Q: The target is an ATP/GTP-binding protein from Dietzia, possibly just one domain of it: MARGIASDAAATIGIEAIDIGIVPEDIEGRVGLVGMPVWMWVENPSPETIGPMQRVVTSGPVVVTLNATMLAVGWDMGDGGHQLCAGALAPYTPYTDVAGDSPSPTCGYRYSRSSLRQPGEKFEVTATSTWQVTWTATTPAGATGGVIPMARSSSTNIKVGENQVLVLPGRPGA

The starting nanobody, numbered sequentially along its chain: QVQLQESGGGLVQPGGSLRLSCAASGTTLAISIFGWYRQAPGKERELVASIFNEATIVYAESVEGRFTISRDNVKNTLYLQMNSLKPEDTAMYYCRDESDFSWGQGTQVTVSS

The predicted pose of the binder on its target:
């Protein structure tokens, strides 16, 4: 009974997949290079994407408290490699031009090959946020509790060109 | 796409042991959360154990101390070691990728004398 109440409440607590921040972005004229640092972060972070969240549900004499914590974001980089970024460091660090070619201090990756042999000449990058929903319940029969594992995924693409020769797209009409 | 294939079920006497395996493709165990669920006839599917990494493991109270979840990230395979089996453990056992809501086909475990 308390477990069922907790499970239903967890399903509707509102955990959302992250909005992916990544450099280089998948937009026309943007191409990453082999060996250059990729930066990954959570765009527009909120409790729904990086936590924490709490919900209290009352059903008759049963009171259930849920606490949702985002443990990590796992990144499948599309090249067979992966990166795990600790939830405690979320939302990680957005790239800015002052960083230059520095690696991300919180969540980054480097490709060892280009994406030219992939479908669409891009790697598909999948971010999976892993959550732990702990719950406690007060019932007429006493206290109880448990843990409900949850995850959410989102995807984007990144184009990675040849290394050692930096060819940047020029501005049109310049 | 995620594909999950369970194996290792069978008929065993009370007090016996079985080891279930779940071979995964299209997903990466090292960065995802996976779980074993079971469903007995006429009952709802319930979580048996879940693992994110070796420091983050959850067991159902009814199996704690008897079952051990583990993974081999190189083989991309999830395991459930089931010891001291009881008739109450009789069920179809499923592995699940919590990141994709994917299920395997299930493997039957039957504990009877």
């Amino acid at each position: 009974m308390a477990r069922g109440i907790a499970s239903d409440a967890a399903a509707t607590i509102g955990i959302e997949a992250i909005d992916i921040g990544i450099v280089p972005e998948d937009i026309e004229g943007r191409v990453g290079l082999v060996g250059m640092p990729v930066w990954m972060w959570v765009e527009n972070p909120s409790p729904e994407t990086i936590g924490p969240m709490q919900r209290v549900v009352t059903s008759g004499p049963v009171v259930v408290t849920l606490n949702a914590t985002m443990l990590a974001v796992g990144w499948d980089m599309g090249d067979g490699g992966h990166q795990l970024c600790a939830g405690a460091l979320a939302p990680y660090t957005p790239y800015t031009d002052v960083a230059g070619d520095s690696p991300s201090p919180t969540c980054g990756y480097r490709y060892s090959r280009s994406s030219l042999r992939q479908p669409g000449e891009k790697f598909e990058v999948t971010a999976t946020s892993t959550w732990q929903v702990t719950w406690t319940a007060t019932t007429p029969a006493g206290a109880t509790g448990g843990v409900i594992p949850m995850a959410r995924s989102s995807s984007t693409n990144i184009k990675v060109g040849e290394n050692q020769v930096l060819v940047l797209p020029g501005r049109p009409g310049a | 796409q995620v594909q999950l294939q369970e194996s290792g079920g069978g008929l065993v006497q009370p007090g016996g042991s079985l080891r279930l395996s779940c071979a995964a493709s299209g997903t990466t165990l090292a960065i995802s959360i996976f779980g074993w669920y079971r469903q007995a006839p006429g009952k709802e599917r319930e979580l048996v154990a879940s693992i994110f990494n070796e420091a983050t493991i959850v067991y159902a109270e009814s199996v704690e101390g008897r079952f051990t979840i583990s993974r081999d990230n190189v083989k991309n395979t999830l395991y459930l070691q089931m010891n001291s089996l009881k008739p109450e453990d009789t069920a179809m056992y499923y592995c699940r990728d919590e990141s994709d809501f994917s299920w395997g086909q299930g493997t039957q475990v039957t504990v009877s004398s």

All structures and binding outcomes here are computed, not measured.

Q: The binder's T56, in CDR2, grazes target L71 and Q132. Is T56I predicted to damage binding?

A: It is, severely, and no reliable pose emerges. Isoleucine replaces a hydroxyl with extra hydrocarbon, but such light contacts don't explain so large a loss.

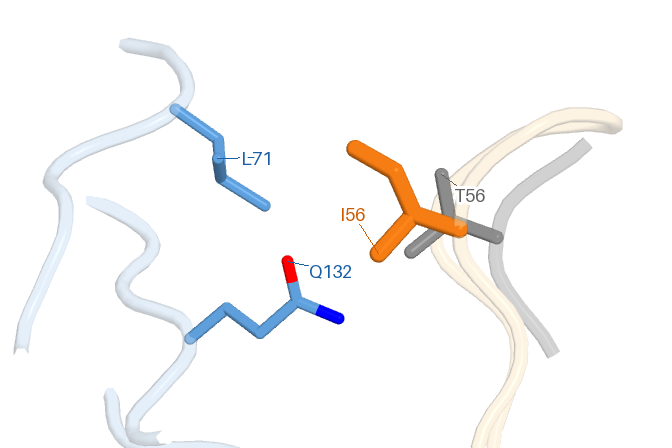
Binder substitution T56I beside target L71 and Q132, with the old side chain gray, the new one orange and target residues blue. These views use one predicted model apiece and draw its polar contacts as dashes; the description keeps to bonds found in a majority of the models.

Q: In the starting binder, I33 in CDR1 rests on target T130 and P149. In CDR2, S50 brushes P149, and F52 sits against target L71, A72, L84 and T130. With I33L, S50N and F52W, is the binder predicted to become less sticky?

A: Yes, much less, with no dependable placement. Tryptophan may be too bulky here, though the three effects can't be separated.

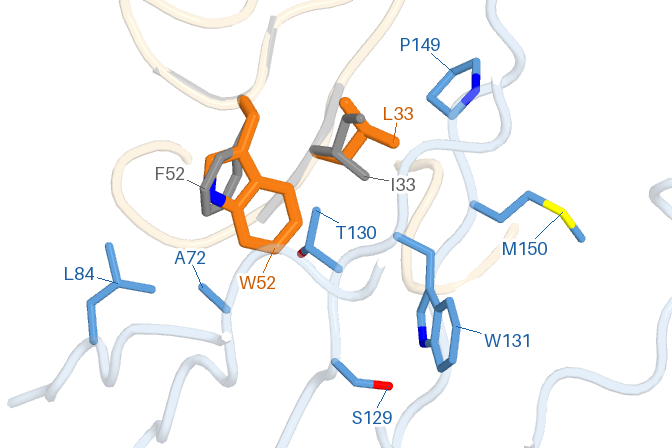
F52W and I33L overlaid on the earlier pose, near target L84, T130 and P149.

Q: Besides F52 on its largely nonpolar patch, the binder has two light CDR3 contacts: E98 with target P149 and A151, and F101 with target A151 and R152. Is complex formation favoured by F52N, E98F and F101Y?

A: It is strongly disfavoured in the prediction, and the pose is uncertain. Asparagine would cover that patch poorly, but either CDR3 substitution could contribute.

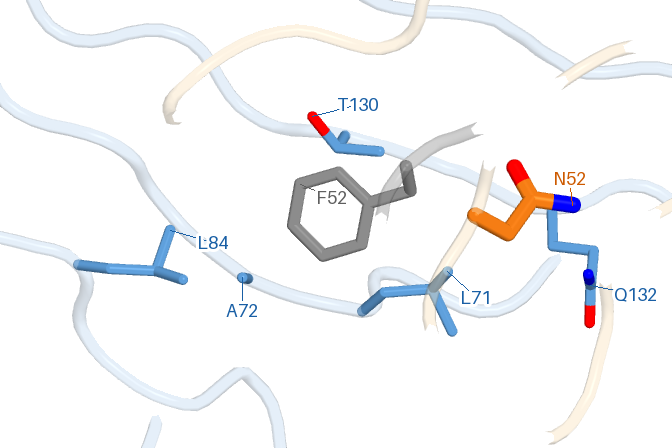
F52N overlaid on the earlier pose, near target L71, L84 and T130.

Q: The binder's I31, in CDR1, lies across target G74, W75, D76, H82 and L84. How does I31Q, with F52L and F101E, affect the predicted favourability of binding?

A: It drops sharply, leaving no trustworthy complex. Making I31 polar while removing the F52 ring plausibly weakens two packing sites at once, though neither is isolated.

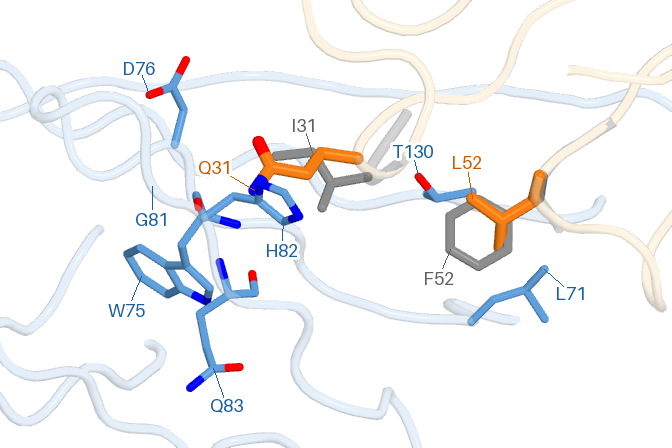
I31Q and F52L overlaid on the earlier pose, near target L71, W75 and H82.

Q: The binder's T28, in CDR1, leans on target H82. Suppose T28I were present. Would we expect a poorer binder?

A: No, about as good as before. I28 meets target D76 instead, apparently trading one contact for another. The starting design remains the current lead.

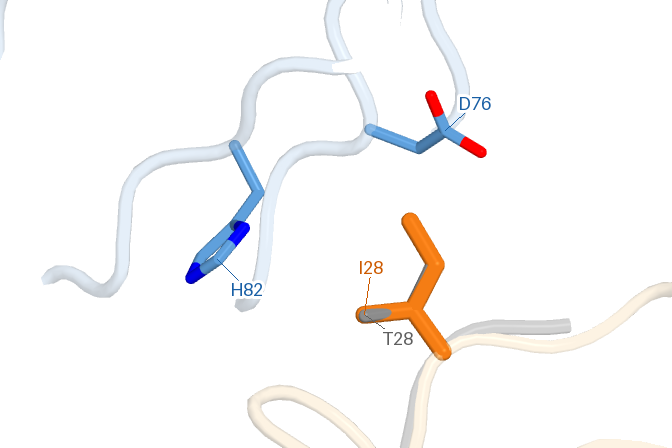
T28I beside target D76 and H82.

Q: The binder's V58, in CDR2, touches target V147, while S99 in CDR3 contacts target T128 and hydrogen-bonds through its backbone to target S153. Any predicted penalty from V58T and S99N, combined with F52M?

A: Yes, a heavy one, and no pose is convincing. Threonine brings a hydroxyl to a nonpolar contact, and methionine lacks a flat ring; either might matter, as might S99N.

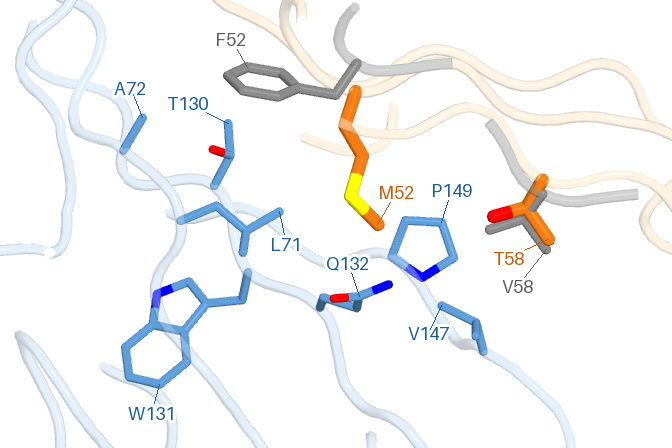
F52M and V58T near target L71, T130 and V147.

Q: Assess whether I33V, which shortens the binder side chain resting on target T130 and P149, damages binding.

A: It doesn't; predicted binding improves greatly. V33 keeps T130 but releases P149. The binder's F52 gains target W131, Q132 and P149 while leaving A72 and L84, and binder I31 also leaves L84. Removing one methyl group seems to let the ring settle into a better spot. This variant becomes the current lead.

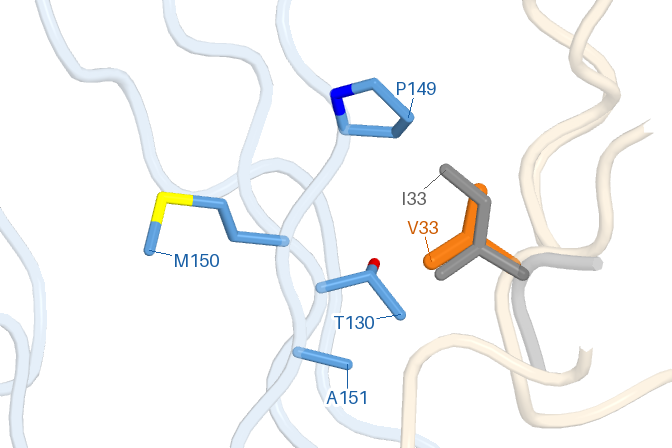
I33V beside target T130 and P149.

Q: In this lead's CDR2, E54 lies against target L71 and A72, and A55 has no consistent contact. T28 still touches target H82. With T28I, E54L and A55G, is the binder expected to be less sticky?

A: Yes, far less. I28 reaches target D76 and H82, L54 swaps target L71 for L84, G55 stays unengaged, and F52 loses target W131. Glycine's flexibility or leucine's new position may unsettle CDR2.

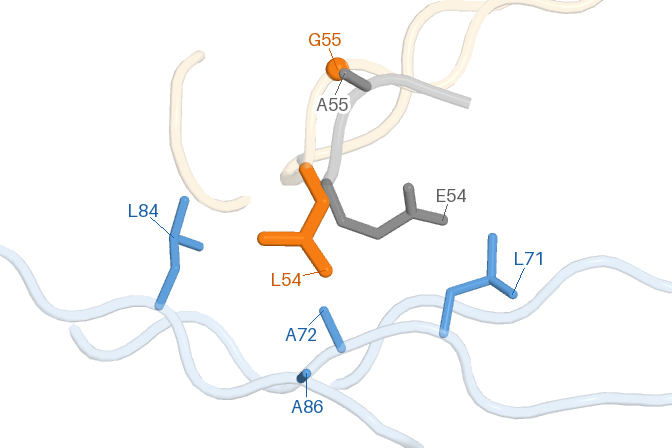
E54L and A55G near target L71, A72 and L84.

Q: The lead's S32, in CDR1, skims target T128 and T130, and its E98 now presses on target P149. Is complex formation favoured by S32N and E98D, with T28D at the target H82 contact?

A: It is predicted to be strongly disfavoured, without a credible pose. D28 might be repelled by the target's D76, and D98 may fall short of P149, but no single cause is established.

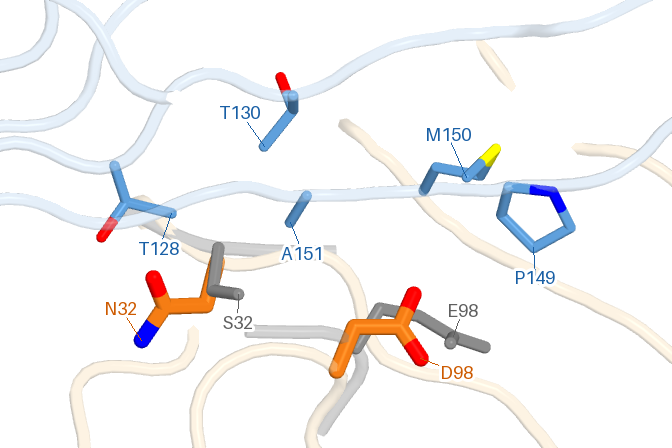
E98D and S32N overlaid on the earlier pose, near target T128, T130 and P149.

Q: How does E54L alone, replacing the glutamate against target L71 and A72, affect the thermodynamic favourability of binding?

A: It goes down in the prediction, though less than with T28I and A55G alongside. L54 contacts target A72 and L84, and binder I31 regains L84. Extra hydrophobic contact apparently doesn't compensate for losing L71 or the charge.

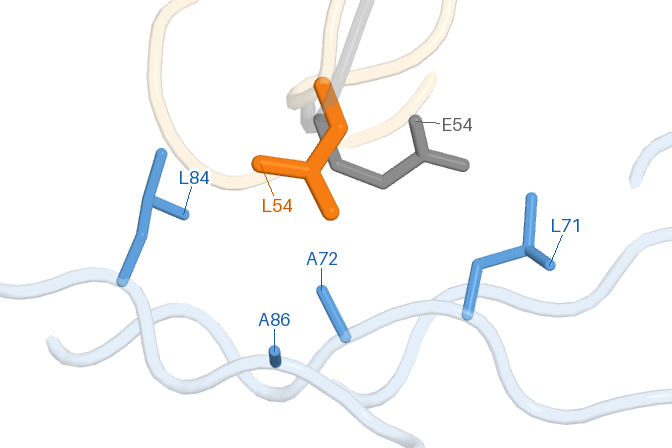
E54L beside target L71, A72 and L84.

Q: The lead's N53, in CDR2, contacts target L84 and T130, hydrogen-bonding to the latter. S99 now only grazes target T128, A151 and S153. Suppose N53P and S99A were present, with T28I beside target H82. Would the binder be poorer?

A: No, it is predicted to be better. P53 keeps both contacts without the hydrogen bond, I28 spans target D76 and H82, and A99 touches the same residues lightly. Proline may stiffen CDR2 in a useful shape, but the credit belongs to the combination. All three carry forward into the current lead.

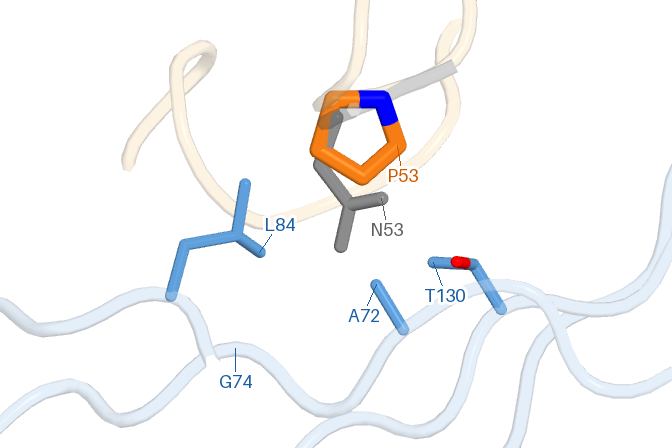
N53P beside target L84 and T130.

Q: Any penalty from S32T, where the new lead's serine lightly touches target T128, T130 and A151?

A: Yes, a large predicted penalty. T32 retains only a faint contact with T128. Branching may distort CDR1, although these marginal contacts don't account for the size of the loss.

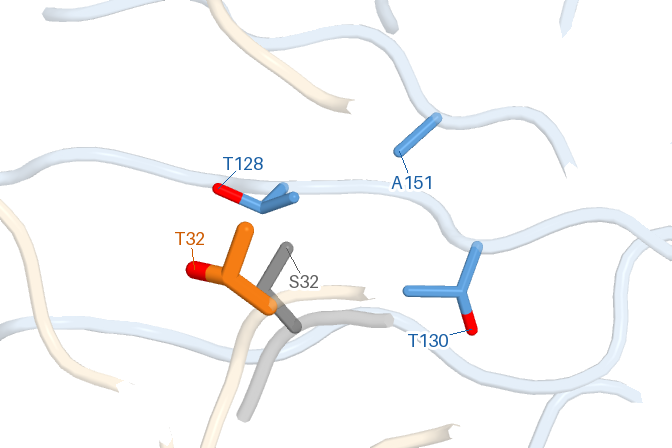
S32T near target T128, T130 and A151.

Q: The lead's V33 sits on target T130, S50 on target P149, and T56 just reaches target Q132. Assess whether V33S, S50F and T56L damage binding.

A: They do; predicted binding suffers badly, and the placement is unreliable. Serine offers less nonpolar surface, phenylalanine may crowd P149, and leucine echoes the unfavourable T56I. Any could be responsible.

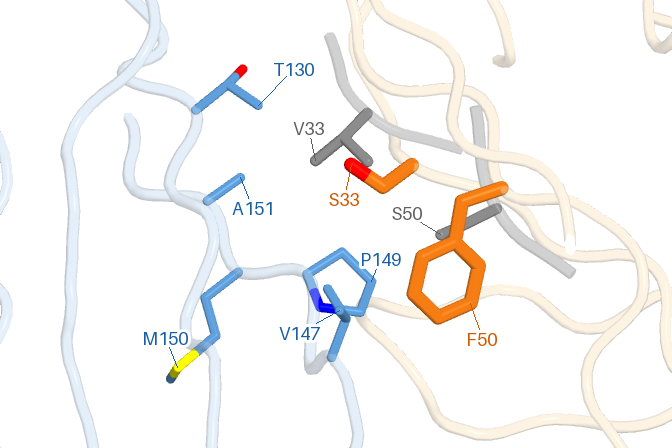
V33S and S50F near target T130 and P149.

Q: The lead's F52 nestles among target L71, W131, Q132 and P149. With F52D, does the modelled binder become less sticky?

A: Yes, dramatically. D52 holds no lasting contact and the pose shifts: binder A30 loses target H82, while framework L47 and CDR2's S50 lose target P149. The ring probably anchors the interface in a way a small, charged side chain cannot.

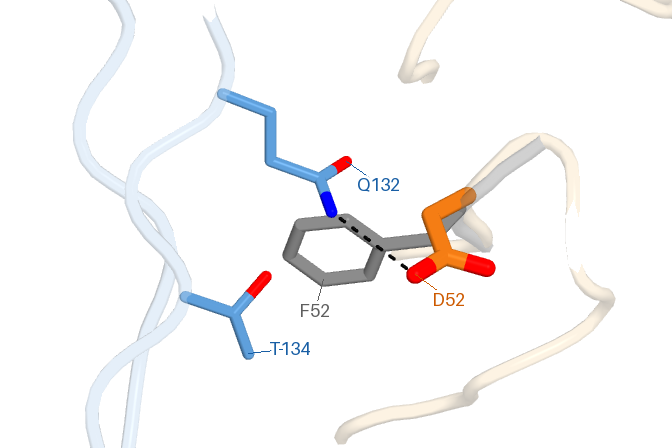
F52D near target Q132 and T134, with the old binder overlaid on the new pose.

Q: Alongside that ring, the lead has A99 brushing target T128, A151 and S153, and F101 brushing target R152. Is complex formation favoured by F52Y, A99L and F101Y?

A: It is disfavoured in the prediction. Y52 keeps the ring's contacts and hydrogen-bonds to the target W131 backbone. L99 presses on target T128, A151, R152 and S153, Y101 still grazes R152, and binder V33 regains target P149. These added contacts don't explain the decline, so the lead stands.

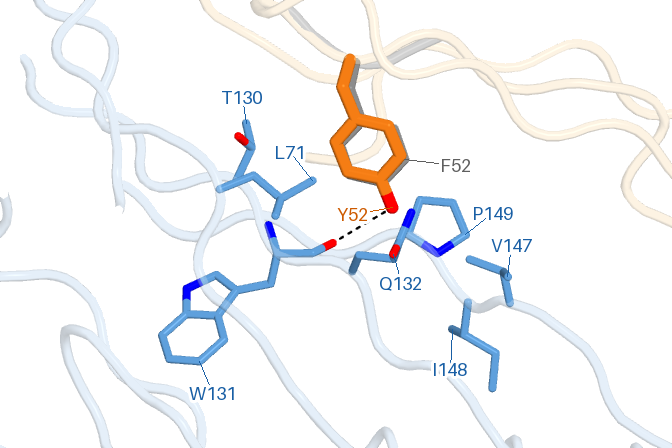
F52Y among target L71, W131, Q132 and P149.

Q: Which design is best overall?

A: The one carrying T28I, I33V, N53P and S99A, which has a confidently modelled interface and is predicted to bind far better than the start: QVQLQESGGGLVQPGGSLRLSCAASGTILAISVFGWYRQAPGKERELVASIFPEATIVYAESVEGRFTISRDNVKNTLYLQMNSLKPEDTAMYYCRDEADFSWGQGTQVTVSS

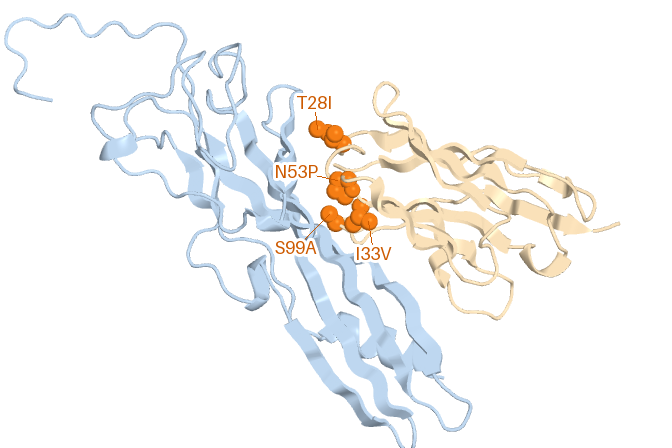
The final complex, target pale blue and binder pale orange, with side chains changed from the start as orange spheres.

Q: What does this target want from a binder?

A: The predictions favour closely fitted, mostly nonpolar packing on its strands. Central to that is the binder's F52, against target L71, W131, Q132 and P149, with valine preferred over isoleucine at binder position 33, on target T130. Every variant replacing F52 fares worse, though only aspartate appears alone.

Around that core, the favoured design sets I31 across target G74 to D76 and H82, with I28 and A30 also on H82. Its P53 covers target L84 and T130, V58 meets target V147, and L47, S50 and E98 surround target P149.

The predictions also favour keeping the binder's small S32, polar T56 and charged E54. Avoid aspartate at 52, threonine at 32, leucine at 54 and isoleucine at 56, and don't assume that more bulk or more contacts will improve the fit.